# A minibinder against bacterial pantothenate synthetase

Target, pantothenate synthetase: MTSSTSLVPIKTSKDLRLLRQNWRNPVGLVPTMGALHEGHLQLIRHAAHCAEEVAVSIFVNPTQFAAKEDLESYPRSLASDIERAQLAGATQIFAPNVTDLYPNSFSTYVVPSGPLVERWEGRSRPHFFRGVCTVVCKLFQITQPTFAIFGQKDFQQLQVVRQMVSDLDFQIEIQAFPTVREEDGLAMSSRNSYLDSEERKVAPLLYQTLQQAAAIIQNKPKQNLEVLSQTLKSQLNAVPQIKIDYLSFVDAESLQPVSQFNGNVCLMVAAFVGNTRLIDNLLIQT

Starting binder: MAELLEFEIFEKNVDDPEYKKELLEFVGTWSQQDAEYVEAVKEMYEKGEINARQLWLLVISPGWSD

Modelled complex:
Amino acid sequence: MTSSTSLVPIKTSKDLRLLRQNWRNPVGLVPTMGALHEGHLQLIRHAAHCAEEVAVSIFVNPTQFAAKEDLESYPRSLASDIERAQLAGATQIFAPNVTDLYPNSFSTYVVPSGPLVERWEGRSRPHFFRGVCTVVCKLFQITQPTFAIFGQKDFQQLQVVRQMVSDLDFQIEIQAFPTVREEDGLAMSSRNSYLDSEERKVAPLLYQTLQQAAAIIQNKPKQNLEVLSQTLKSQLNAVPQIKIDYLSFVDAESLQPVSQFNGNVCLMVAAFVGNTRLIDNLLIQT
Amino acid sequence: MAELLEFEIFEKNVDDPEYKKELLEFVGTWSQQDAEYVEAVKEMYEKGEINARQLWLLVISPGWSD
Repeated sequence: MTSSTSLVPIKTSKDLRLLRQNWRNPVGLVPTMGALHEGHLQLIRHAAHCAEEVAVSIFVNPTQFAAKEDLESYPRSLASDIERAQLAGATQIFAPNVTDLYPNSFSTYVVPSGPLVERWEGRSRPHFFRGVCTVVCKLFQITQPTFAIFGQKDFQQLQVVRQMVSDLDFQIEIQAFPTVREEDGLAMSSRNSYLDSEERKVAPLLYQTLQQAAAIIQNKPKQNLEVLSQTLKSQLNAVPQIKIDYLSFVDAESLQPVSQFNGNVCLMVAAFVGNTRLIDNLLIQT
Repeated sequence: MAELLEFEIFEKNVDDPEYKKELLEFVGTWSQQDAEYVEAVKEMYEKGEINARQLWLLVISPGWSD
């Protein structure tokens, strides 16, 4: 029997826990903040090839606060997100209210610590990864998935979730999906809509620089990566619209800076293109 | 103010009206990249739909990046 109607979102953790009892494994979870773009849809399609149930969480969607927003002028509405997720293969939608997920009495947190969370994105956004671990832990407990899929673009976030799963002994496979890109290589992100036409022309240079670095390392794997990173930073900073926040070769697991290629390195970049902050990364493996 | 964001200072002061005023003012300047989201959450707080702990969680420790 084919369904001709949109999925009805599950609005509370209580309702989802009751429905979960009847779901057939494997269950794939795709956590999102809504406003779905093709990058999210690719994750959902992948989960649909791997699972009997595909749960998409739409948590903290701006339209949930839209007492003053016109849904017709807001292309990222919940209804639109549900339709696109369903077409991509989602079988369940979890779209809780803020007060259901975080009741007034909420006072228990999952707090990661150490260099993994204090460097890079964690330096400019204190307590961000405490929030990541807390909400992801809640989503895992509510949905009880066999696996969860995260995009690689937010690489530090991915590694922080992996560390939490390991430290707290979750029996959930964490899958990383390759960054979905525009035709010119720019990583797909809702932030891309803030780029003006001139900024949009130079934004792909971030990924091109990462690719250049990978090619250089493949040809000369014993070079000093600190020196290479400074060269690459200088190249990008020479573009008038681009200002580097960080560009660093790091160990792919710990995200600690490395000066020599060890076979498992991630090159991570954060840069402003105009006033828009973009991030990207490339795993460089032997 | 980095001190306003310290978790221990937040926990100690979350019900203090002066701290809540300072937090709300700081939140208005937080994360320019998600201004629509931040403003929506601020409106929920100003309407009493969420408390200061929920405001802090949603803006300072939002728990997800796209």

All structures and outcomes here are computed predictions that have not been checked by experiment.

## Around the target's P126–H127 loop

The starting binder serves as parent until a mutant improves on it. L5K replaces a binder leucine that rests against target P126. Predicted binding after this change is worse than the parent's. The mutant cannot be placed reliably on the target; a charged lysine is probably a poorer partner for the nonpolar proline ring.

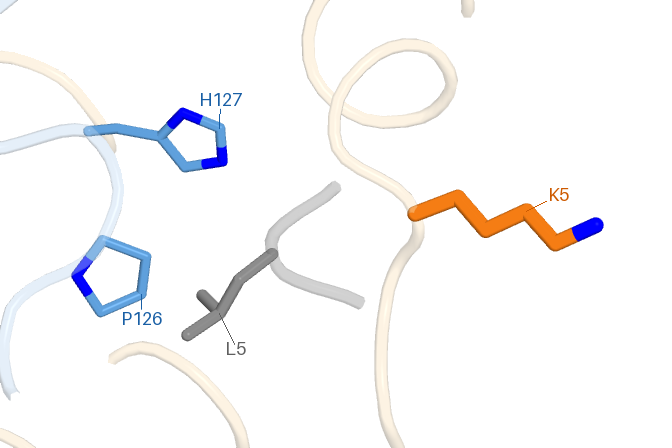
L5K overlaid on the parent's pose near target P126 and H127, with the old side chain gray, the new one orange and target residues blue. The close-ups each come from a single predicted structure, whose polar contacts are dashed; the text goes by what most predictions agree on, which may be fewer bonds.

W56L changes a tryptophan in binder helix 4 that lies against target H127. This mutant is predicted to match the parent in binding and is not kept. The leucine makes no lasting contact, but binder E3 and F7 now reach target H127, which may compensate.

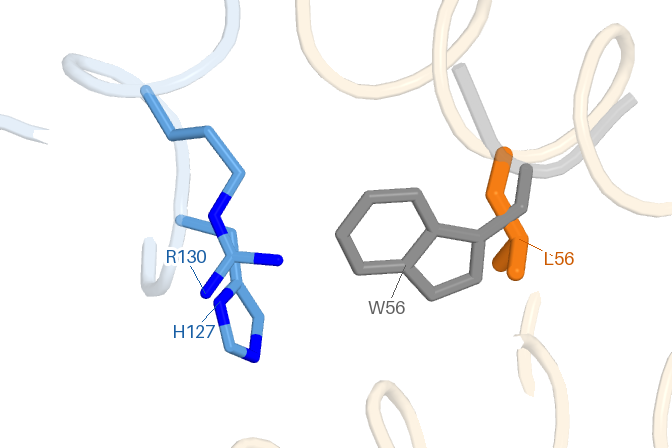
W56L beside target H127 and R130.

E11R reverses the charge of a residue in binder helix 1 that has no consistent target contact. Following the change, the modelled complex is less stable. Its geometry is uncertain, and the parent's contacts do not explain the loss.

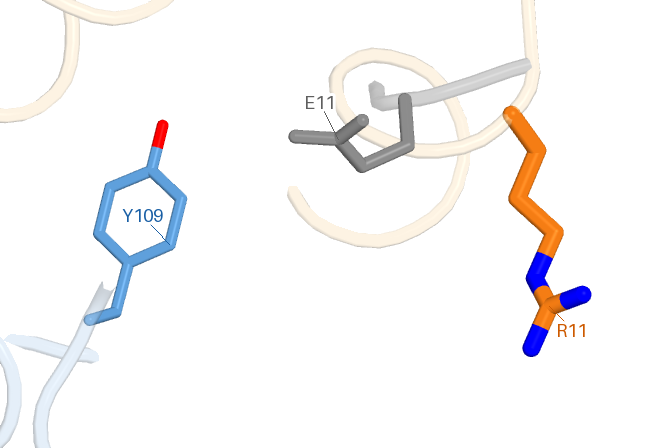
E11R overlaid on the parent's pose near target Y109.

## Binder helices 3 and 4 and the loops

Q33H+G63Y changes binder helix 3 and the C-terminal loop. Q33 only grazes target R191, Y194 and R277, while G63 brushes target F128, G131, V132 and V135. Predicted binding is on par with that of the parent, which stays. Binder H33 contacts target R125 and hydrogen-bonds with S124 and R191, and binder Y63 meets target M33 and R191. Hydrogen bonds lost from binder S61 and S65 may cancel these gains.

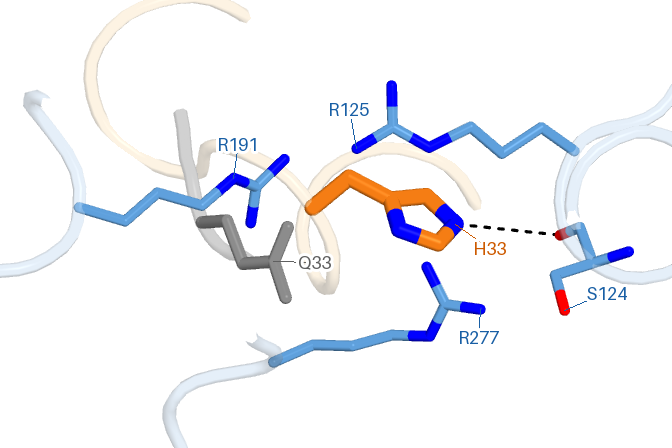
Q33H among target S124, R125, R191 and R277.

In E11Y+S65D, only the old serine has steady contacts: it touches target F128 and hydrogen-bonds with D154 and Q157. The mutant is expected to underperform the parent in binding. No dependable pose emerges. An aspartate near target D154 could be repelled, but the two changes cannot be separated.

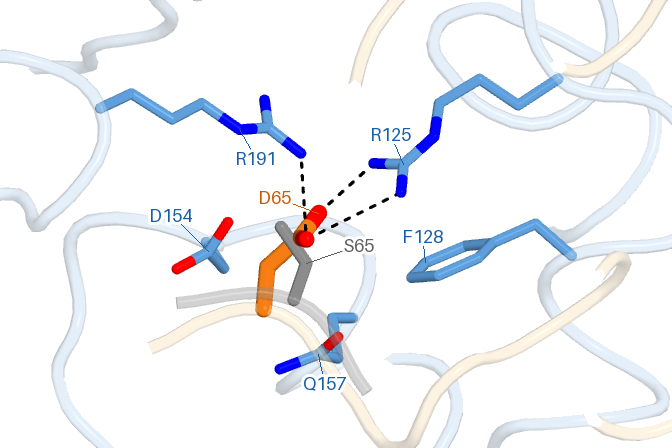
S65D with target R125, F128, D154, Q157 and R191.

L57G removes a binder helix 4 side chain nestled against target Y102, F106 and Y109. The computed complex is then far less stable. Its arrangement is unresolved, but glycine likely leaves this aromatic patch uncovered and may also loosen the helix.

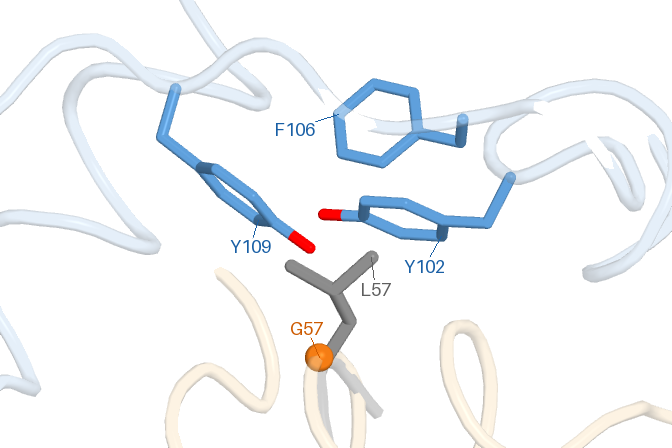
L57G facing target Y102, F106 and Y109.

E6H+N51L alters two binder loop residues: E6 skims target H127, and N51 hydrogen-bonds to the backbone of target N104. Predicted binding is worse than the parent's. The mutant has no well-defined placement. Leucine's side chain cannot replace the asparagine's hydrogen bond, although either change could be responsible.

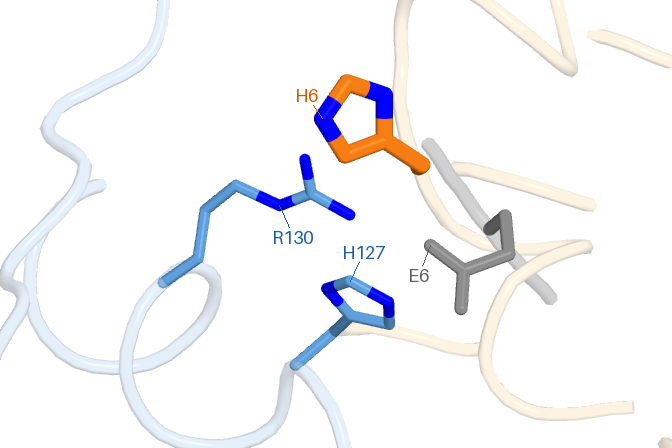
E6H near target H127 and R130.

Q33M+G63I puts nonpolar side chains at the two lightly engaged binder positions, facing target R191 and V135 respectively. This mutant roughly equals the parent in predicted binding and is not carried forward. Binder M33 lies against target R191 and Y194, and binder I63 against target F59 and V135. Binder S61 and S65 again lose hydrogen bonds, perhaps offsetting the added packing.

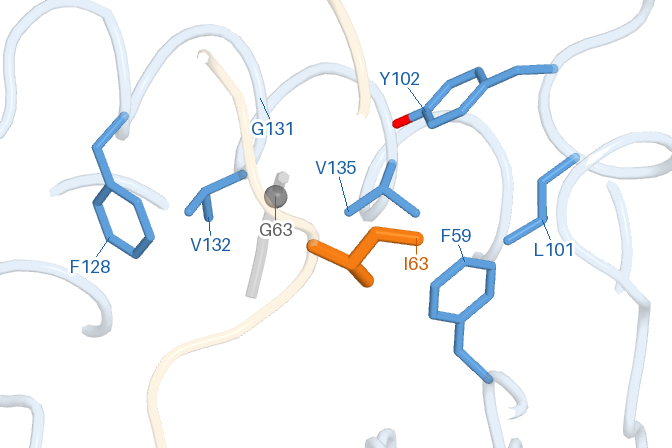
G63I with target F59, Y102, F128, V135 and their neighbours.

Q33K+P62W replaces the same loosely engaged glutamine and a binder loop proline that sits against target F128. Following these changes, the complex is predicted to be far more stable, and the mutant becomes the parent. Binder K33 lies along target S190 and Y194, and binder Q32 and E36 also engage that tyrosine. Binder W62 touches target R125 and hydrogen-bonds to it through its own backbone. Better seating of helix 3 and a freer loop may both contribute.

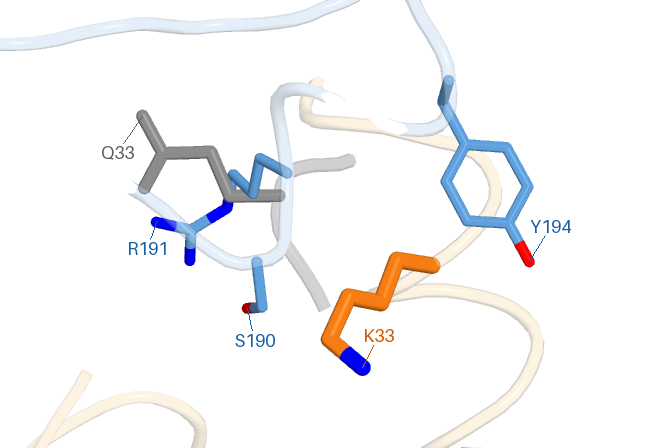
Q33K near target S190, R191 and Y194, with the old binder overlaid on the new pose.

S65A removes a hydroxyl from a binder serine that, in this parent, touches target T32 and hydrogen-bonds to the backbone of P31 and T32. Predicted binding is better than the parent's, so the change is kept. Alanine still touches target T32 and forms a backbone-to-backbone hydrogen bond with target M33. A small nonpolar side chain may let the main chains pair more easily.

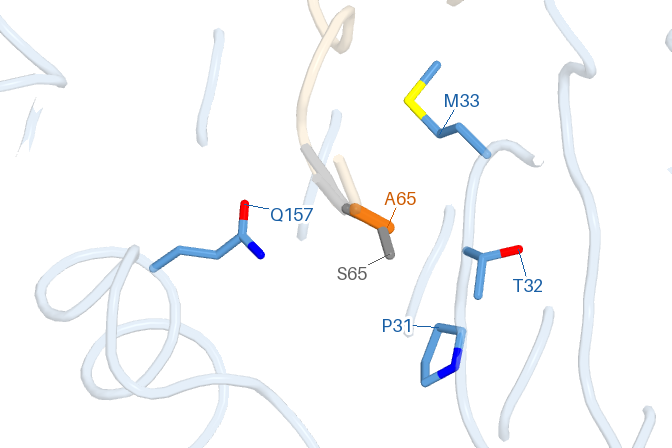
S65A beside target P31, T32, M33 and Q157.

## The target's R125–Y194 face and Y102–Y109 patch

K33W replaces the binder lysine that hydrogen-bonds to target S190 and lies along Y194. The mutant is predicted to fall far short of the parent in binding. The tryptophan settles against target S124, R125 and R277, the binder shifts, and binder Q32 leaves target Y194. The bulky ring probably cannot fit where the slender lysine does.

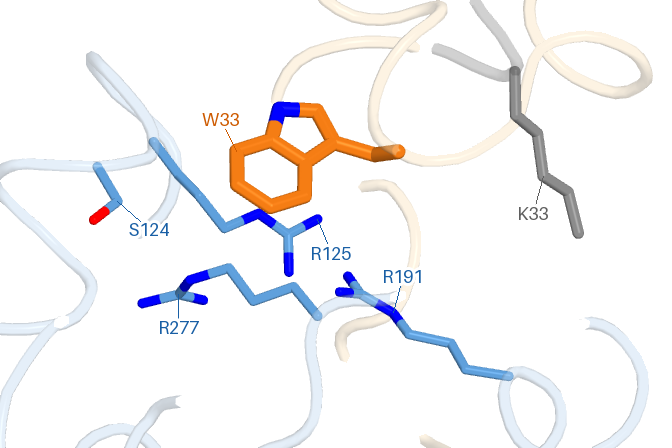
K33W near target S124, R125, R191 and R277, with the old binder overlaid on the new pose.

Q54Y changes a binder helix 4 glutamine that touches target V98 and hydrogen-bonds to N104 and the backbone of Y102 and P103. The modelled complex becomes far less stable. Tyrosine rests against target V98 and Y102 but makes none of those bonds, suggesting that packing cannot substitute for the amide's polar fit.

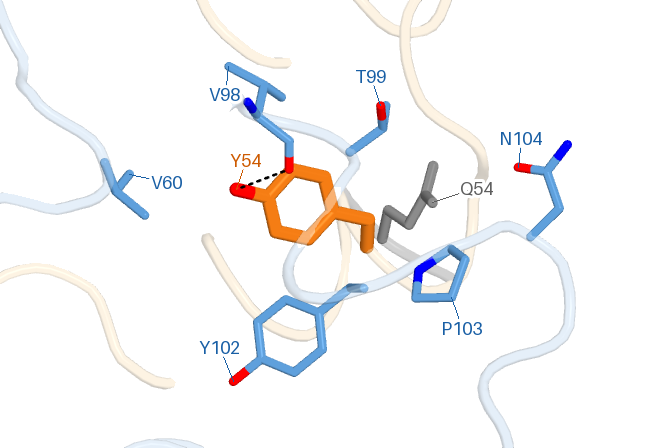
Q54Y with target V98, Y102, P103, N104 and nearby residues.

W62A trims a binder tryptophan whose only steady contact in this parent is a hydrogen bond from its backbone to target R125. Predicted binding is better than the parent's, and this mutant takes its place. The backbone bond survives, binder D34 gains a salt bridge with target R125, and binder E6 and S31 reach target H127 and R191 respectively. Removing the ring may allow a closer approach. The earlier gain therefore probably owes more to K33 or the loss of proline than to tryptophan.

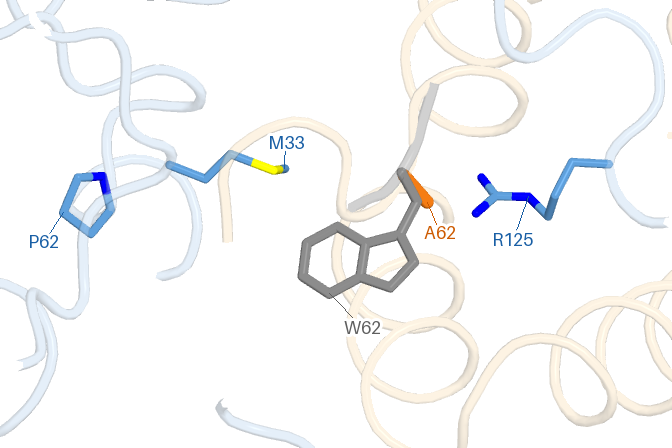
Binder W62A beside the target's M33, P62 and R125.

W30F+L57S changes binder W30, which touches target R125 and hydrogen-bonds to the S124 backbone, and binder L57, which covers target Y102, F106 and Y109. The mutant is expected to bind far worse than the parent. The binder moves, and its F30 only grazes target P126. Binder S57 stays on the aromatic patch and hydrogen-bonds to target Y109. Lost nonpolar bulk would fit the L57G result, but W30F may share the blame.

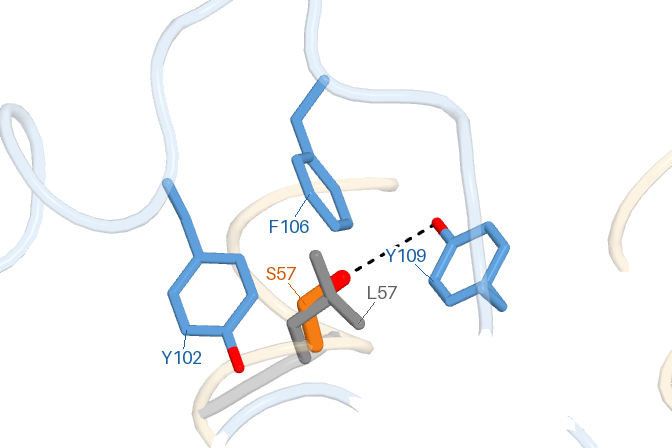
L57S facing target Y102, F106 and Y109.

Q54K replaces the binder glutamine bonded to target N104 and the backbone of Y102 and P103. Following the change, the predicted complex is far less stable. Lysine keeps the bonds to target Y102 and N104 but not P103, and binder Y37, V41 and L58 lose nonpolar contacts. Its charge and greater length may suit this site less well than a neutral amide that both donates and accepts hydrogen bonds.

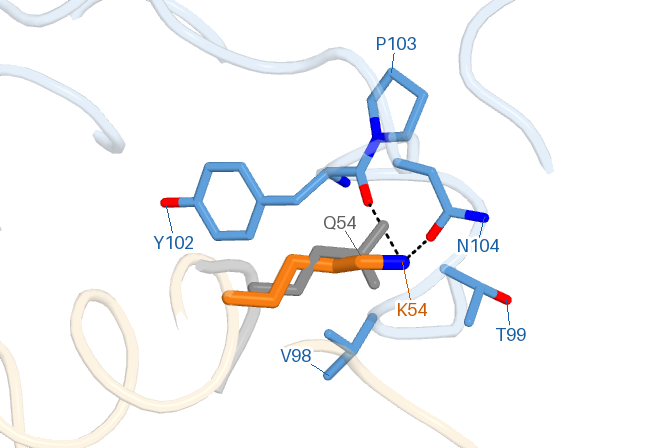
Q54K with target V98, T99, Y102, P103 and N104.

## The whole interface

The best design overall carries Q33K+P62A+S65A and is predicted to bind far better than the starting binder.

Its sequence: MAELLEFEIFEKNVDDPEYKKELLEFVGTWSQKDAEYVEAVKEMYEKGEINARQLWLLVISAGWAD

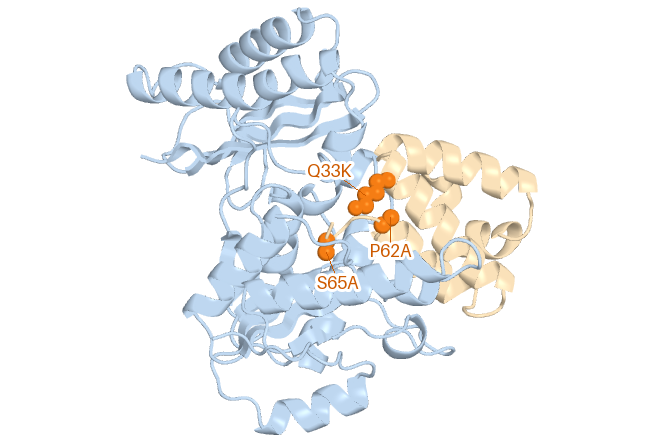
The final complex, with the target pale blue, the binder pale orange and the side chains of Q33K+P62A+S65A as orange spheres.

On binder helix 4, the predictions favor glutamine at 54 to hydrogen-bond with the target's Y102–N104 loop, and leucine at 57 to cover the adjacent aromatic patch. On helix 3 they favor a slender lysine at 33 against target S190 and Y194, with the acidic binder D34 pairing with target R125 and R191.

In the binder's C-terminal loop, they favor alanines at 62 and 65, which hydrogen-bond through their backbones. Between these, binder W64 fills a largely nonpolar pocket that includes target P31, M33, F128 and V136, though no mutant tests it.

The predictions argue against lysine at binder position 5, arginine at 11, tryptophan at 33, tyrosine or lysine at 54, and stripping the side chain from 57. Extra bulk at 63, tried only alongside changes at 33, adds contacts without improving predicted binding.